The binder covers a largely helical surface of a Cro/CI family transcriptional regulator from Burkholderiales. On these helices and their connecting loops, an arginine and a lysine lie among serines, alanines, leucines and a few aromatic rings.

Target sequence: MNGIEKTIAHFKSLSGVARALNLSGYQVVQQWRESGRVPAEYCPKIEELTEGEVRCEELNDRVNWAYLRQTSVASTAVG

The binder is an antibody Fv, with its heavy chain (HC) and light chain (LC) each numbered sequentially.

Starting sequence: VH: EVQLVESGGGLIQPGGSLRLSCAASGLTLSKYEMHWVRQAPGKGLEWVSVLSASGNTYYADSVKGRFTISRNNSKNTLYLQMNSLRAEDTAIYYCARFTYSDLDSWGQGTLVTVSS VL: DIQMTQSPSSVSASVGDRVTITCRASQGFSDDFAWYQQKPGKAPQLLIYAASRLASGVPPRFSGSGSGTDFTLTITSLQPEDFASYYCQQDGGGFGITFGGGTKVEIK

In silico complex, binder last:
């Protein structure tokens, strides 16, 4: 249903999310679940780690993600 | 085919140090959350440590401050540095990969014996 | 934080028997619950993940069920190769994972 629940499912548990994001504990993820929003600083990391299955727009509705995506200076750099 | 091969176990005196290695083939270690799990002779499984794919580390209380998990990406090898070893650390140590299928790949284990 | 109580600690059974192993978690955390089989002298192997999904190559006589705090592994027709120890596992609520104490299944 929402991006927070998809994130928990991807990492298997609240603790799995906390480990992936180096949070202080699974209780932070519980707070996100209860509030319905992930702090903006974690959203791109979640999208990256889930390879796009969970998008920033599903995690936080207070950032203009569409604008950031269209103005990105990142290239398709290949190593 | 995924293979994990532990090495570095042996006999050590209490207070000593030992470094375990887990060489991986068929997978890129840095893409996966990796765990160490140990099993004392005749006992059950006990979780020891995890290194997340993003590089974060966590430890069981019984080993915190004494053990350090790490990896070398160029060698595709996971490590467990064990310091201040105690008799209760005697166990077979396994490395294992954590995925959506939980611990879906395990090594064969390496025996660590801590005795005087 | 999360305690796992696995029962029984051992069971003696005959080939063809139905064997049931249970695990109870002290808190309901998620349905991400796994079972491992460990044959004597060997590493554990994943048997069941997500409470009820069979790992690759696991025969259908194995099944897992449960949710919340109570989980069950069932072997519907015990075979000689099923002589092993079985461990449940759940993500432990801190940063680690937690195993049940194990169940030794002995043939006879």
């Amino acid at each position: 249903m929402n991006g927070i629940e998809k994130t928990i499912a991807h990492f298997k548990s609240l603790s799995g999310v906390a480990r992936a994001l180096n949070l202080s504990g699974y209780q932070v993820v519980q707070q996100w679940r209860e509030s319905g929003r992930v702090p903006a600083e974690y959203c791109p990391k979640i999208e990256e780690l889930t390879e796009g299955e969970v998008r920033c727009e599903e995690l936080n509705d207070r950032v203009n993600w569409a604008y950031l995506r269209q103005t990105s200076v990142a290239s398709t750099a290949v190593g | 085919e995924v293979q994990l091969v532990e090495s570095g176990g042996g006999l050590i005196q209490p207070g000593g140090s030992l470094r375990l290695s887990c060489a991986a083939s068929g997978l890129t270690l840095s893409k996966y959350e990796m765990h160490w799990v140990r099993q004392a002779p005749g006992k059950g499984l006990e979780w020891v440590s995890v290194l997340s794919a993003s590089g974060n580390t966590y430890y069981a209380d019984s080993v915190k401050g004494r053990f350090t998990i790490s990896r070398n990406n160029s060698k595709n090898t996971l490590y467990l540095q064990m310091n201040s070893l105690r008799a209760e650390d005697t166990a077979i140590y396994y490395c294992a990969r954590f995925t959506y299928s939980d611990l879906d790949s395990w090594g064969q284990g390496t025996l660590v014996t801590v005795s005087s | 934080d999360i305690q796992m109580t696995q029962s029984p600690s051992s069971v003696s059974a005959s080939v063809g028997d139905r064997v049931t192993i249970t695990c109870r978690a002290s808190q309901g955390f998620s349905d991400d619950f796994a079972w491992y089989q460990q044959k004597p002298g060997k590493a554990p192997q994943l048997l069941i993940y997500a409470a009820s999904r069979l790992a690759s190559g696991v025969p259908p006589r194995f099944s897992g069920s449960g949710s919340g705090t109570d989980f069950t592994l069932t072997i519907t027709s015990l075979q000689p190769e099923d002589f092993a120890s079985y461990y449940c596992q759940q993500d432990g609520g801190g940063f680690g994972i937690t195993f049940g104490g194990g169940t030794k299944v002995e043939i006879k």

All structures and outcomes here are computed predictions, not laboratory measurements. Each candidate is compared with the parent sequence, the best design up to that point.

## Candidate 1

HC Val50 to Ala in CDR-H2 is paired with LC Gly96 to Val in CDR-L3. Val50 rests against target Arg19, which Gly96 only grazes. The model predicts impaired binding and finds no reliable placement for the antibody. Lost packing or new crowding around the arginine could be responsible.

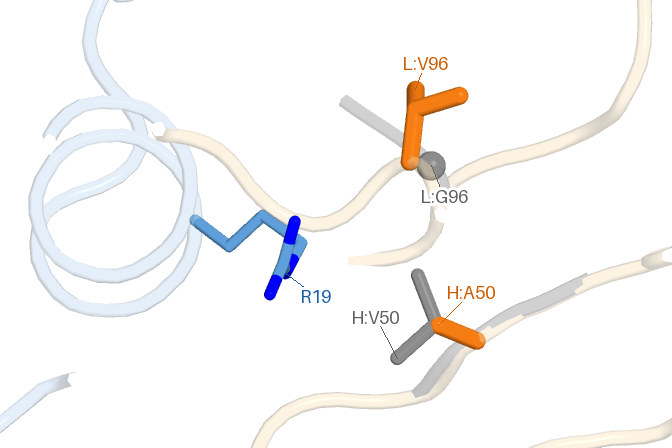
HC Val50 to Ala and LC Gly96 to Val beside target Arg19, with old side chains gray, new ones orange and target residues blue. Dashes in these pictures mark polar contacts in a single prediction; the text counts only contacts that most of the models share.

## Candidate 2

HC Ser52 to Tyr in CDR-H2 accompanies LC Asp32 to Tyr in CDR-L1. The serine brushes target Arg19, and the aspartate lies against target Lys12. Following these substitutions, the complex is predicted to be less stable. Its geometry is uncertain, perhaps because one or both rings lack room.

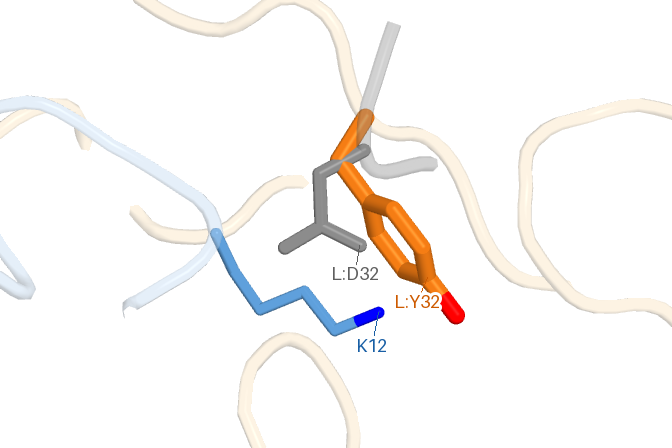
LC Asp32 to Tyr beside target Lys12.

## Candidate 3

HC Tyr100 to Leu and HC Leu103 to Ser both alter CDR-H3. Tyr100 meets target Lys12 through packing and a backbone hydrogen bond, while Leu103 has no consistent target contact. Applied to this binder, the pair is predicted to benefit binding, and both substitutions enter the parent sequence.

Leu100 keeps the packing without the hydrogen bond, Ser103 stays off the target, and HC Phe98 loses its packing against Lys12. These contacts do not explain the gain.

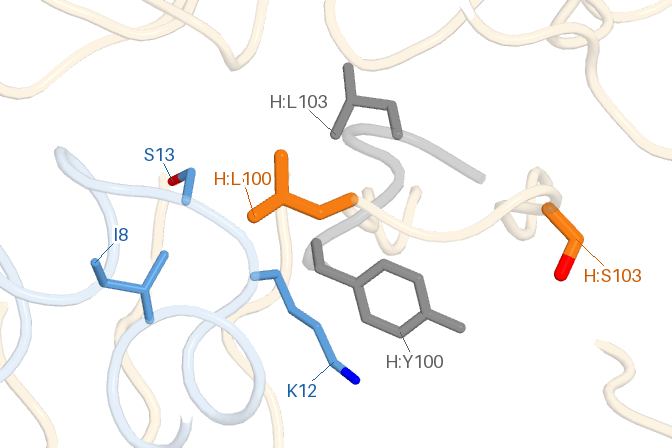
HC Tyr100 to Leu and Leu103 to Ser, with target Ile8, Lys12 and Ser13.

## Candidate 4

HC Glu33 to Trp in CDR-H1 comes with LC Gly96 to Tyr. Glu33 packs against target Arg19 and forms a salt bridge with it, while Gly96 just reaches it. The variant shows poorer predicted binding, with no dependable docking. Removing a negative charge and adding bulk beside the arginine are both plausible causes.

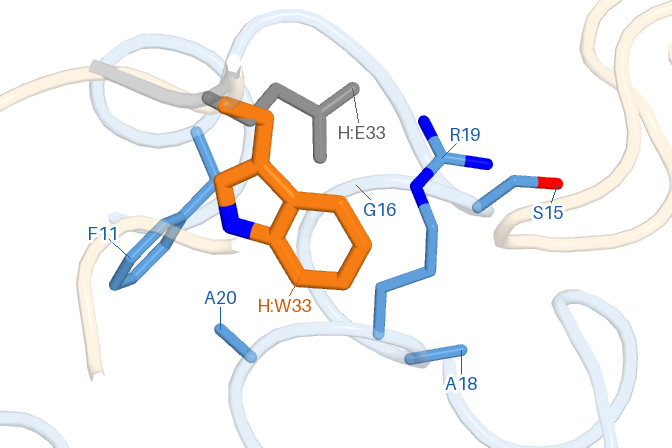
HC Glu33 to Trp, with target residues including Phe11, Arg19 and Ala20.

## Candidate 5

HC Leu100 to Tyr is combined with LC Gly94 to Leu. Leu100 leans on target Lys12, and Gly94 skims target Ser15. Within the binding region, the pair has a roughly neutral influence on predicted binding, so the parent sequence stands.

Tyr100 and Leu94 make only glancing contact with target Lys12 and Ser24, respectively. A new hydrogen bond from the LC Gly93 backbone to target Arg19 may offset one lost between LC Asp91 and target Ser13.

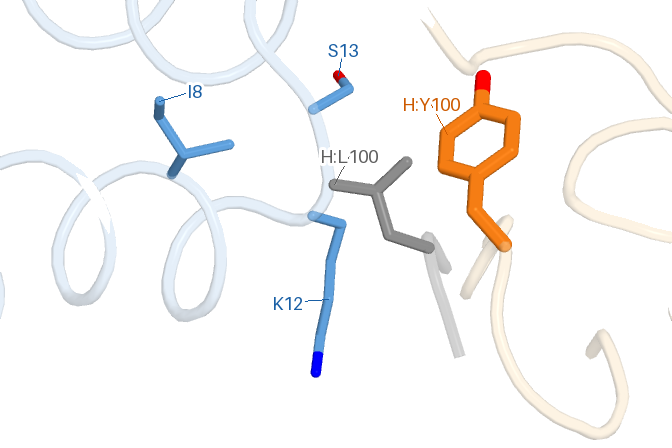
HC Leu100 to Tyr, with target Ile8, Lys12 and Ser13.

## Candidate 6

The substitutions are HC Val50 to Trp, HC Leu100 to Asn and LC Gly28 to Trp. Val50 and Leu100 pack against target Arg19 and Lys12, respectively, and Gly28 grazes target Tyr26. Model output indicates impaired binding, without a well-defined complex. Tryptophan may crowd Arg19, though the three effects cannot be separated.

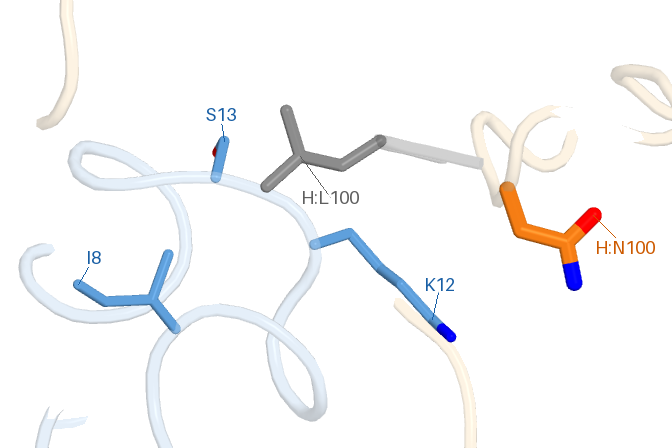
HC Leu100 to Asn, with target Ile8, Lys12 and Ser13.

## Candidate 7

HC Ser54 to Thr in CDR-H2 joins LC Asp91 to Ser in CDR-L3. Ser54 hydrogen-bonds to the target Ala20 backbone and touches target Leu49. Asp91 forms a salt bridge with target Arg19 and hydrogen bonds with target Ser13 and Ser15. Following these changes, the modelled complex is less stable.

Thr54 preserves the old contacts and adds packing against Ala20, whereas Ser91 merely brushes the two serines. The lost polar interactions of Asp91 are the likelier cause.

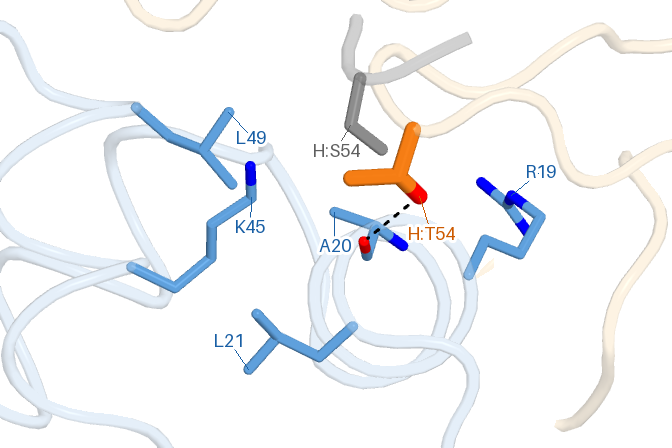
HC Ser54 to Thr, with target residues including Ala20 and Leu49.

## Candidate 8

HC Ala53 to Ile in CDR-H2 is paired with LC Ser30 to Glu in CDR-L1. Ala53 has no lasting target contact, and Ser30 lightly touches target Tyr26. In this binder, the pair is predicted to be beneficial for binding, and both are carried forward.

Ile53 now packs against target Phe11, while Glu30 makes no consistent contact. LC Asp91 trades its hydrogen bond to target Ser13 for packing against target Ser15. A larger hydrophobic side chain reaching an aromatic ring plausibly contributes, although it is not tested alone.

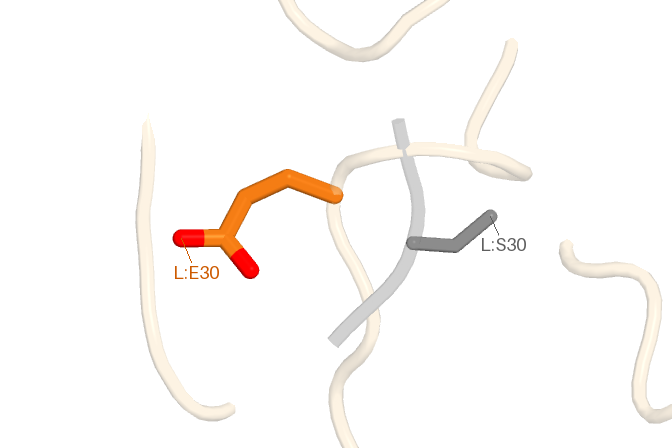
LC Ser30 to Glu, with no target residue near enough to be drawn.

## Candidate 9

HC Ser54 to Asn and HC Tyr58 to Leu both lie in CDR-H2. Ser54 contacts target Ala20 and Leu49. Tyr58 lies against target Arg19 and hydrogen-bonds to its backbone and to target Asn22. This variant shows poorer computed binding.

Asn54 retains Ala20 but loses the Leu49 packing, and Leu58 keeps none of the tyrosine's contacts. Leucine's shorter reach and missing hydroxyl probably matter.

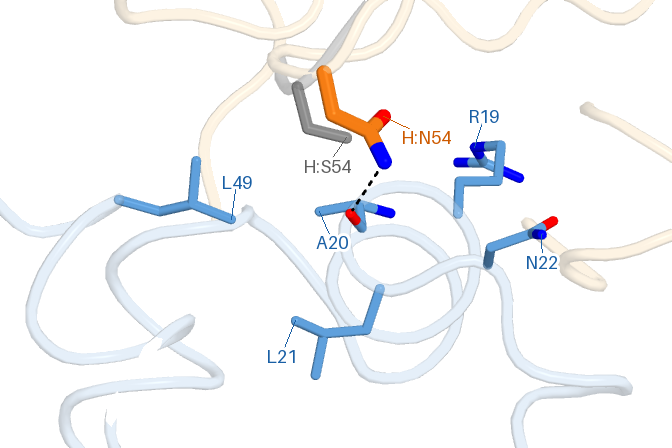
HC Ser54 to Asn, with target residues including Ala20, Asn22 and Leu49.

## Candidate 10

HC Ser54 to Trp accompanies LC Gly93 to Glu. Ser54 sits against target Ala20 and Leu49, and the Gly93 backbone hydrogen-bonds to target Ser15 and Arg19. Within the binding region, these substitutions strongly disfavor predicted binding. No trustworthy arrangement emerges, suggesting that at least one site cannot accommodate a large side chain.

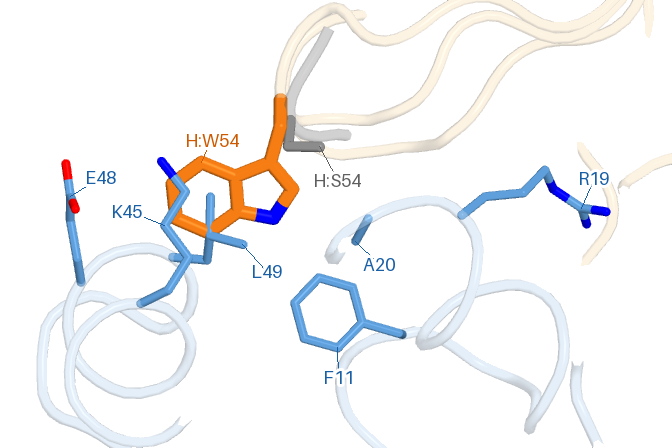
HC Ser54 to Trp, with target residues including Phe11, Ala20 and Leu49.

## Candidate 11

HC Val50 to Tyr and HC Ser52 to Trp replace two residues that pack against target Arg19. The model predicts greatly impaired binding and cannot place the antibody with certainty. The rings probably occupy space that the arginine needs.

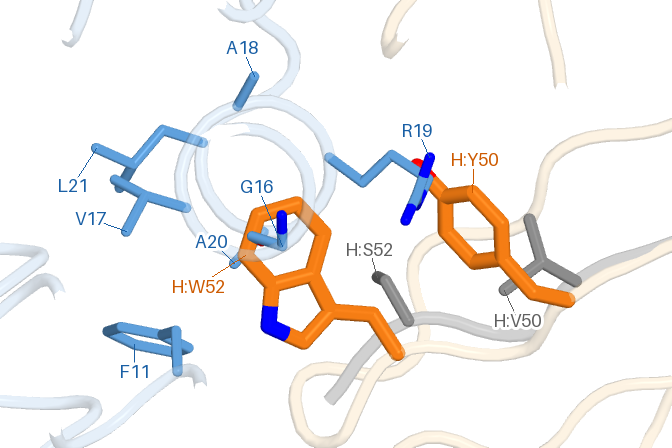
HC Val50 to Tyr and Ser52 to Trp, with target Arg19 and its neighbors.

## Candidate 12

LC Asp91 to Ser is combined with LC Gly93 to Gln. Both original residues hydrogen-bond through their backbones to target Ser15. Both also hold target Arg19, Asp91 by a salt bridge and Gly93 through its backbone. Following the substitutions, the complex is expected to be far less stable.

Ser91 only grazes Ser15, and Gln93 has no persistent contact. LC Phe95 gains contacts with target Arg19 and Leu23, apparently too little to replace the polar network.

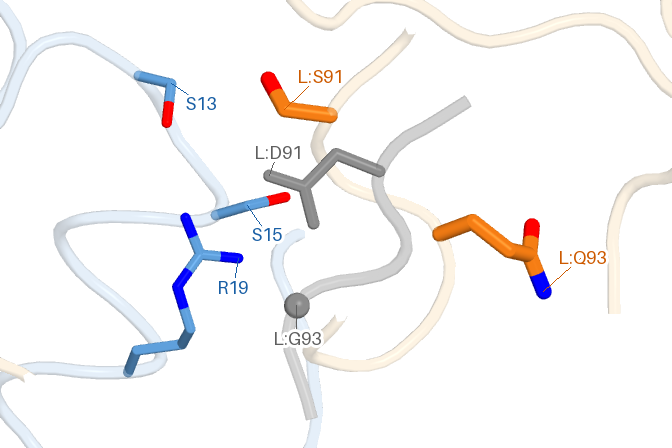
LC Asp91 to Ser and Gly93 to Gln, with target Ser13, Ser15 and Arg19.

## Candidate 13

HC Ser54 to Asn comes with HC Leu100 to Phe. Ser54 engages target Ala20 and Leu49, while Leu100 now only brushes target Lys12 and Ser13. Applied together, the substitutions are predicted to be detrimental to binding.

Asn54 keeps the serine's contacts and Phe100 packs against Lys12, so the cost may lie elsewhere. LC Phe29 loses packing with target Tyr26 and LC Asp91 loses its hold on target Ser15, but other LC contacts form, leaving the cause unclear.

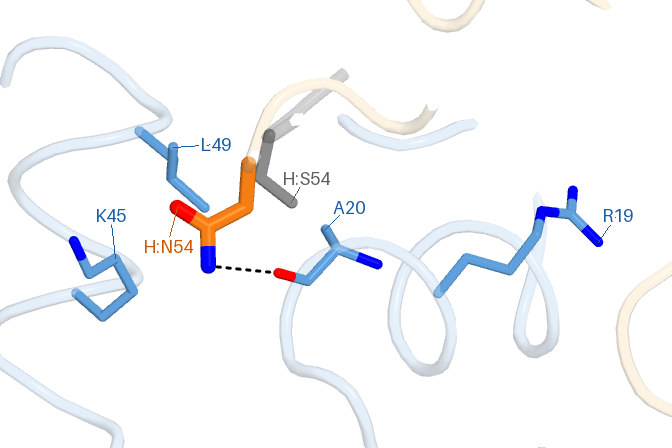
HC Ser54 to Asn, with target Arg19, Ala20, Lys45 and Leu49.

## Candidate 14

This candidate carries HC Leu100 to Tyr, LC Asp32 to Glu and LC Gly94 to Ser. Leu100 skims target Lys12 and Ser13, Asp32 hydrogen-bonds to target Ser15, and Gly94 grazes target Arg19, Ser24 and Gly25. The variant shows better predicted binding and becomes the parent sequence.

Tyr100 packs against Lys12 and Ser13, Glu32 also meets Ser13, and Ser94 just reaches Ser24. LC Glu30 gains hydrogen bonds to target Tyr26 and Gln30, and LC Asp91 regains its bond to Ser13. Since Tyr100 brings no net gain in candidate 5, the benefit may depend on this resettling of the LC loops.

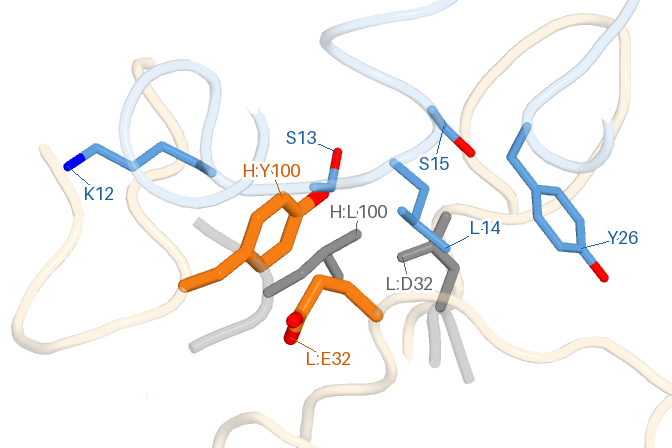
LC Asp32 to Glu and HC Leu100 to Tyr, with target residues including Lys12, Ser13 and Ser15.

## Candidate 15

HC Glu33 to Gln and HC Phe98 to Glu move a negative charge from CDR-H1 to CDR-H3. Glu33 forms a salt bridge with target Arg19, and Phe98 lightly touches target Lys12. This shift within the binding region strongly disfavors modelled binding.

Glu98 takes over the salt bridge, and Gln33 bonds to the target backbone at Gly16 and Ala20. However, HC Asn56 loses its hydrogen bonds to the Arg19 and Ala20 backbone. The position of the charge appears to matter, beyond its mere presence.

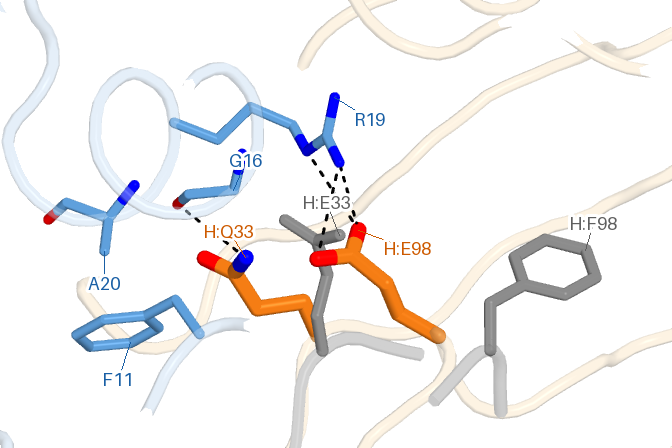
HC Glu33 to Gln and Phe98 to Glu, with target Phe11, Gly16, Arg19 and Ala20.

## Candidate 16

LC Glu30 to Ser is paired with LC Ile97 to Phe in CDR-L3. Glu30 hydrogen-bonds to target Gln30 and, through its backbone, to target Tyr26. Ile97 has no regular target contact. Model output points to impaired binding.

Ser30 packs against Tyr26 without either bond, Phe97 grazes target Arg19, and LC Asp31 loses contacts with target Ser13 and Leu14. A loosened CDR-L1 is a likely explanation.

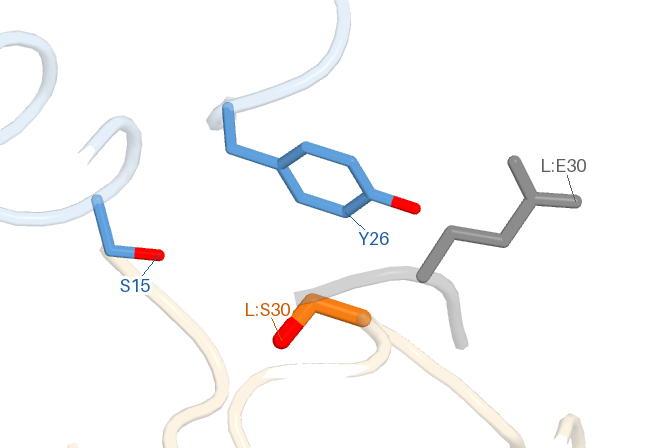
LC Glu30 to Ser, with target Ser15 and Tyr26.

## Candidate 17

HC Ser52 to Ala and HC Ser54 to Gly remove two hydroxyls from CDR-H2. Ser52 rests on target Arg19, while Ser54 bonds to the target Ala20 backbone and packs against Ala20 and Leu49. Following these substitutions, the complex is predicted to be more stable, and both are kept.

Ala52 still packs against Arg19, but Gly54 retains only a faint contact with Leu49. The contacts do not account for the gain, though smaller residues may let the loop settle with less strain.

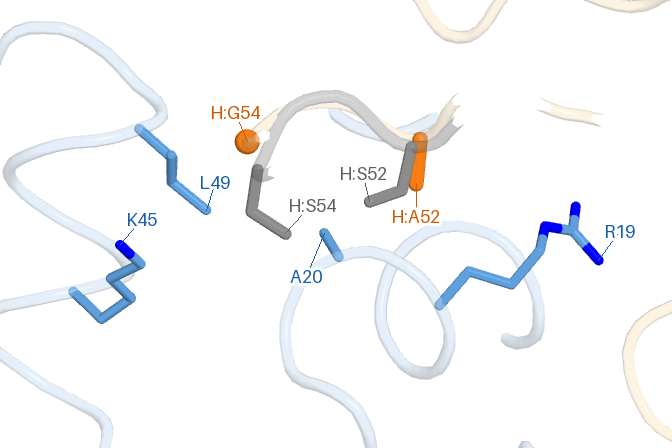
HC Ser52 to Ala and Ser54 to Gly, with target Arg19, Ala20, Lys45 and Leu49.

## Candidate 18

LC Phe29 to Ile and LC Phe95 to Tyr replace rings that now only brush target Tyr26 and Arg19, respectively. Applied to this binder, the pair is predicted to be detrimental to binding.

Both new side chains remain marginal. LC Glu30 and Asp31 lose hydrogen bonds to target Tyr26 and Leu14, and HC Lys31 loses a salt bridge with target Glu51. These indirect losses may outweigh new contacts made by LC Glu30 and Glu32.

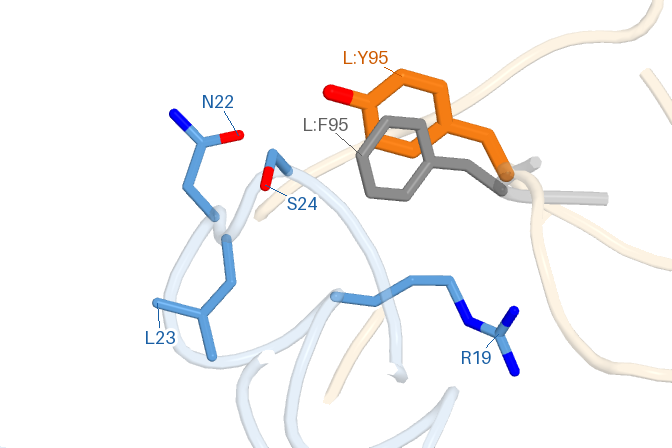
LC Phe95 to Tyr, with target Arg19, Asn22, Leu23 and Ser24.

## What the predictions favor

Candidate 17 is the best design overall, with far better predicted binding than the start and a confidently modelled interface. It carries HC Ser52 to Ala, Ala53 to Ile, Ser54 to Gly and Leu103 to Ser, together with LC Ser30 to Glu, Asp32 to Glu and Gly94 to Ser.

Final sequence: VH: EVQLVESGGGLIQPGGSLRLSCAASGLTLSKYEMHWVRQAPGKGLEWVSVLAIGGNTYYADSVKGRFTISRNNSKNTLYLQMNSLRAEDTAIYYCARFTYSDSDSWGQGTLVTVSS VL: DIQMTQSPSSVSASVGDRVTITCRASQGFEDEFAWYQQKPGKAPQLLIYAASRLASGVPPRFSGSGSGTDFTLTITSLQPEDFASYYCQQDGGSFGITFGGGTKVEIK

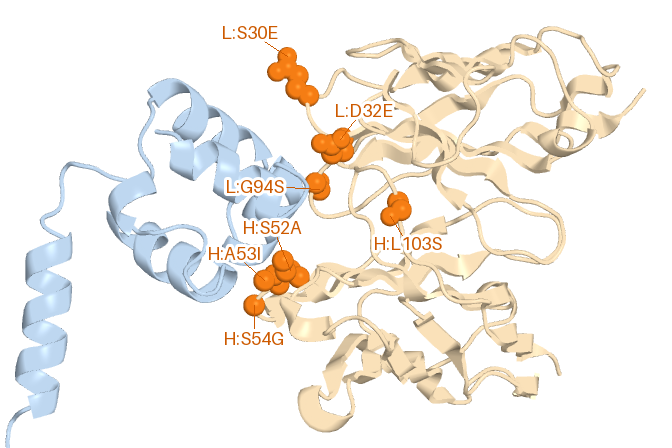
The final complex, with the target pale blue, the binder pale orange and side chains that differ from the start as orange spheres.

The predictions favor a binder organized around target Arg19. Carboxylates at HC Glu33 and LC Asp91 pair with its charge, HC Asn56 and Tyr58 hydrogen-bond to its backbone, and compact HC Val50 and Ala52 leave it room. Nearby, the favored CDR-H2 has hydrophobic Ile53 against target Phe11 and glycine at position 54.

Around this center, HC Tyr100 covers target Lys12 and Ser13, and HC Lys31 pairs with target Glu51. The acidic run of LC Glu30, Asp31 and Glu32 supplies hydrogen bonds and packing to target Ser13 through Ser15, Tyr26 and Gln30.

The predictions disfavor aromatic bulk at HC 33, 50, 52 and 54, larger residues in place of LC Gly93 or Gly96, removal of HC Tyr58, and loss or relocation of the carboxylates beside Arg19. Because every candidate combines substitutions, these preferences for individual positions remain inferences.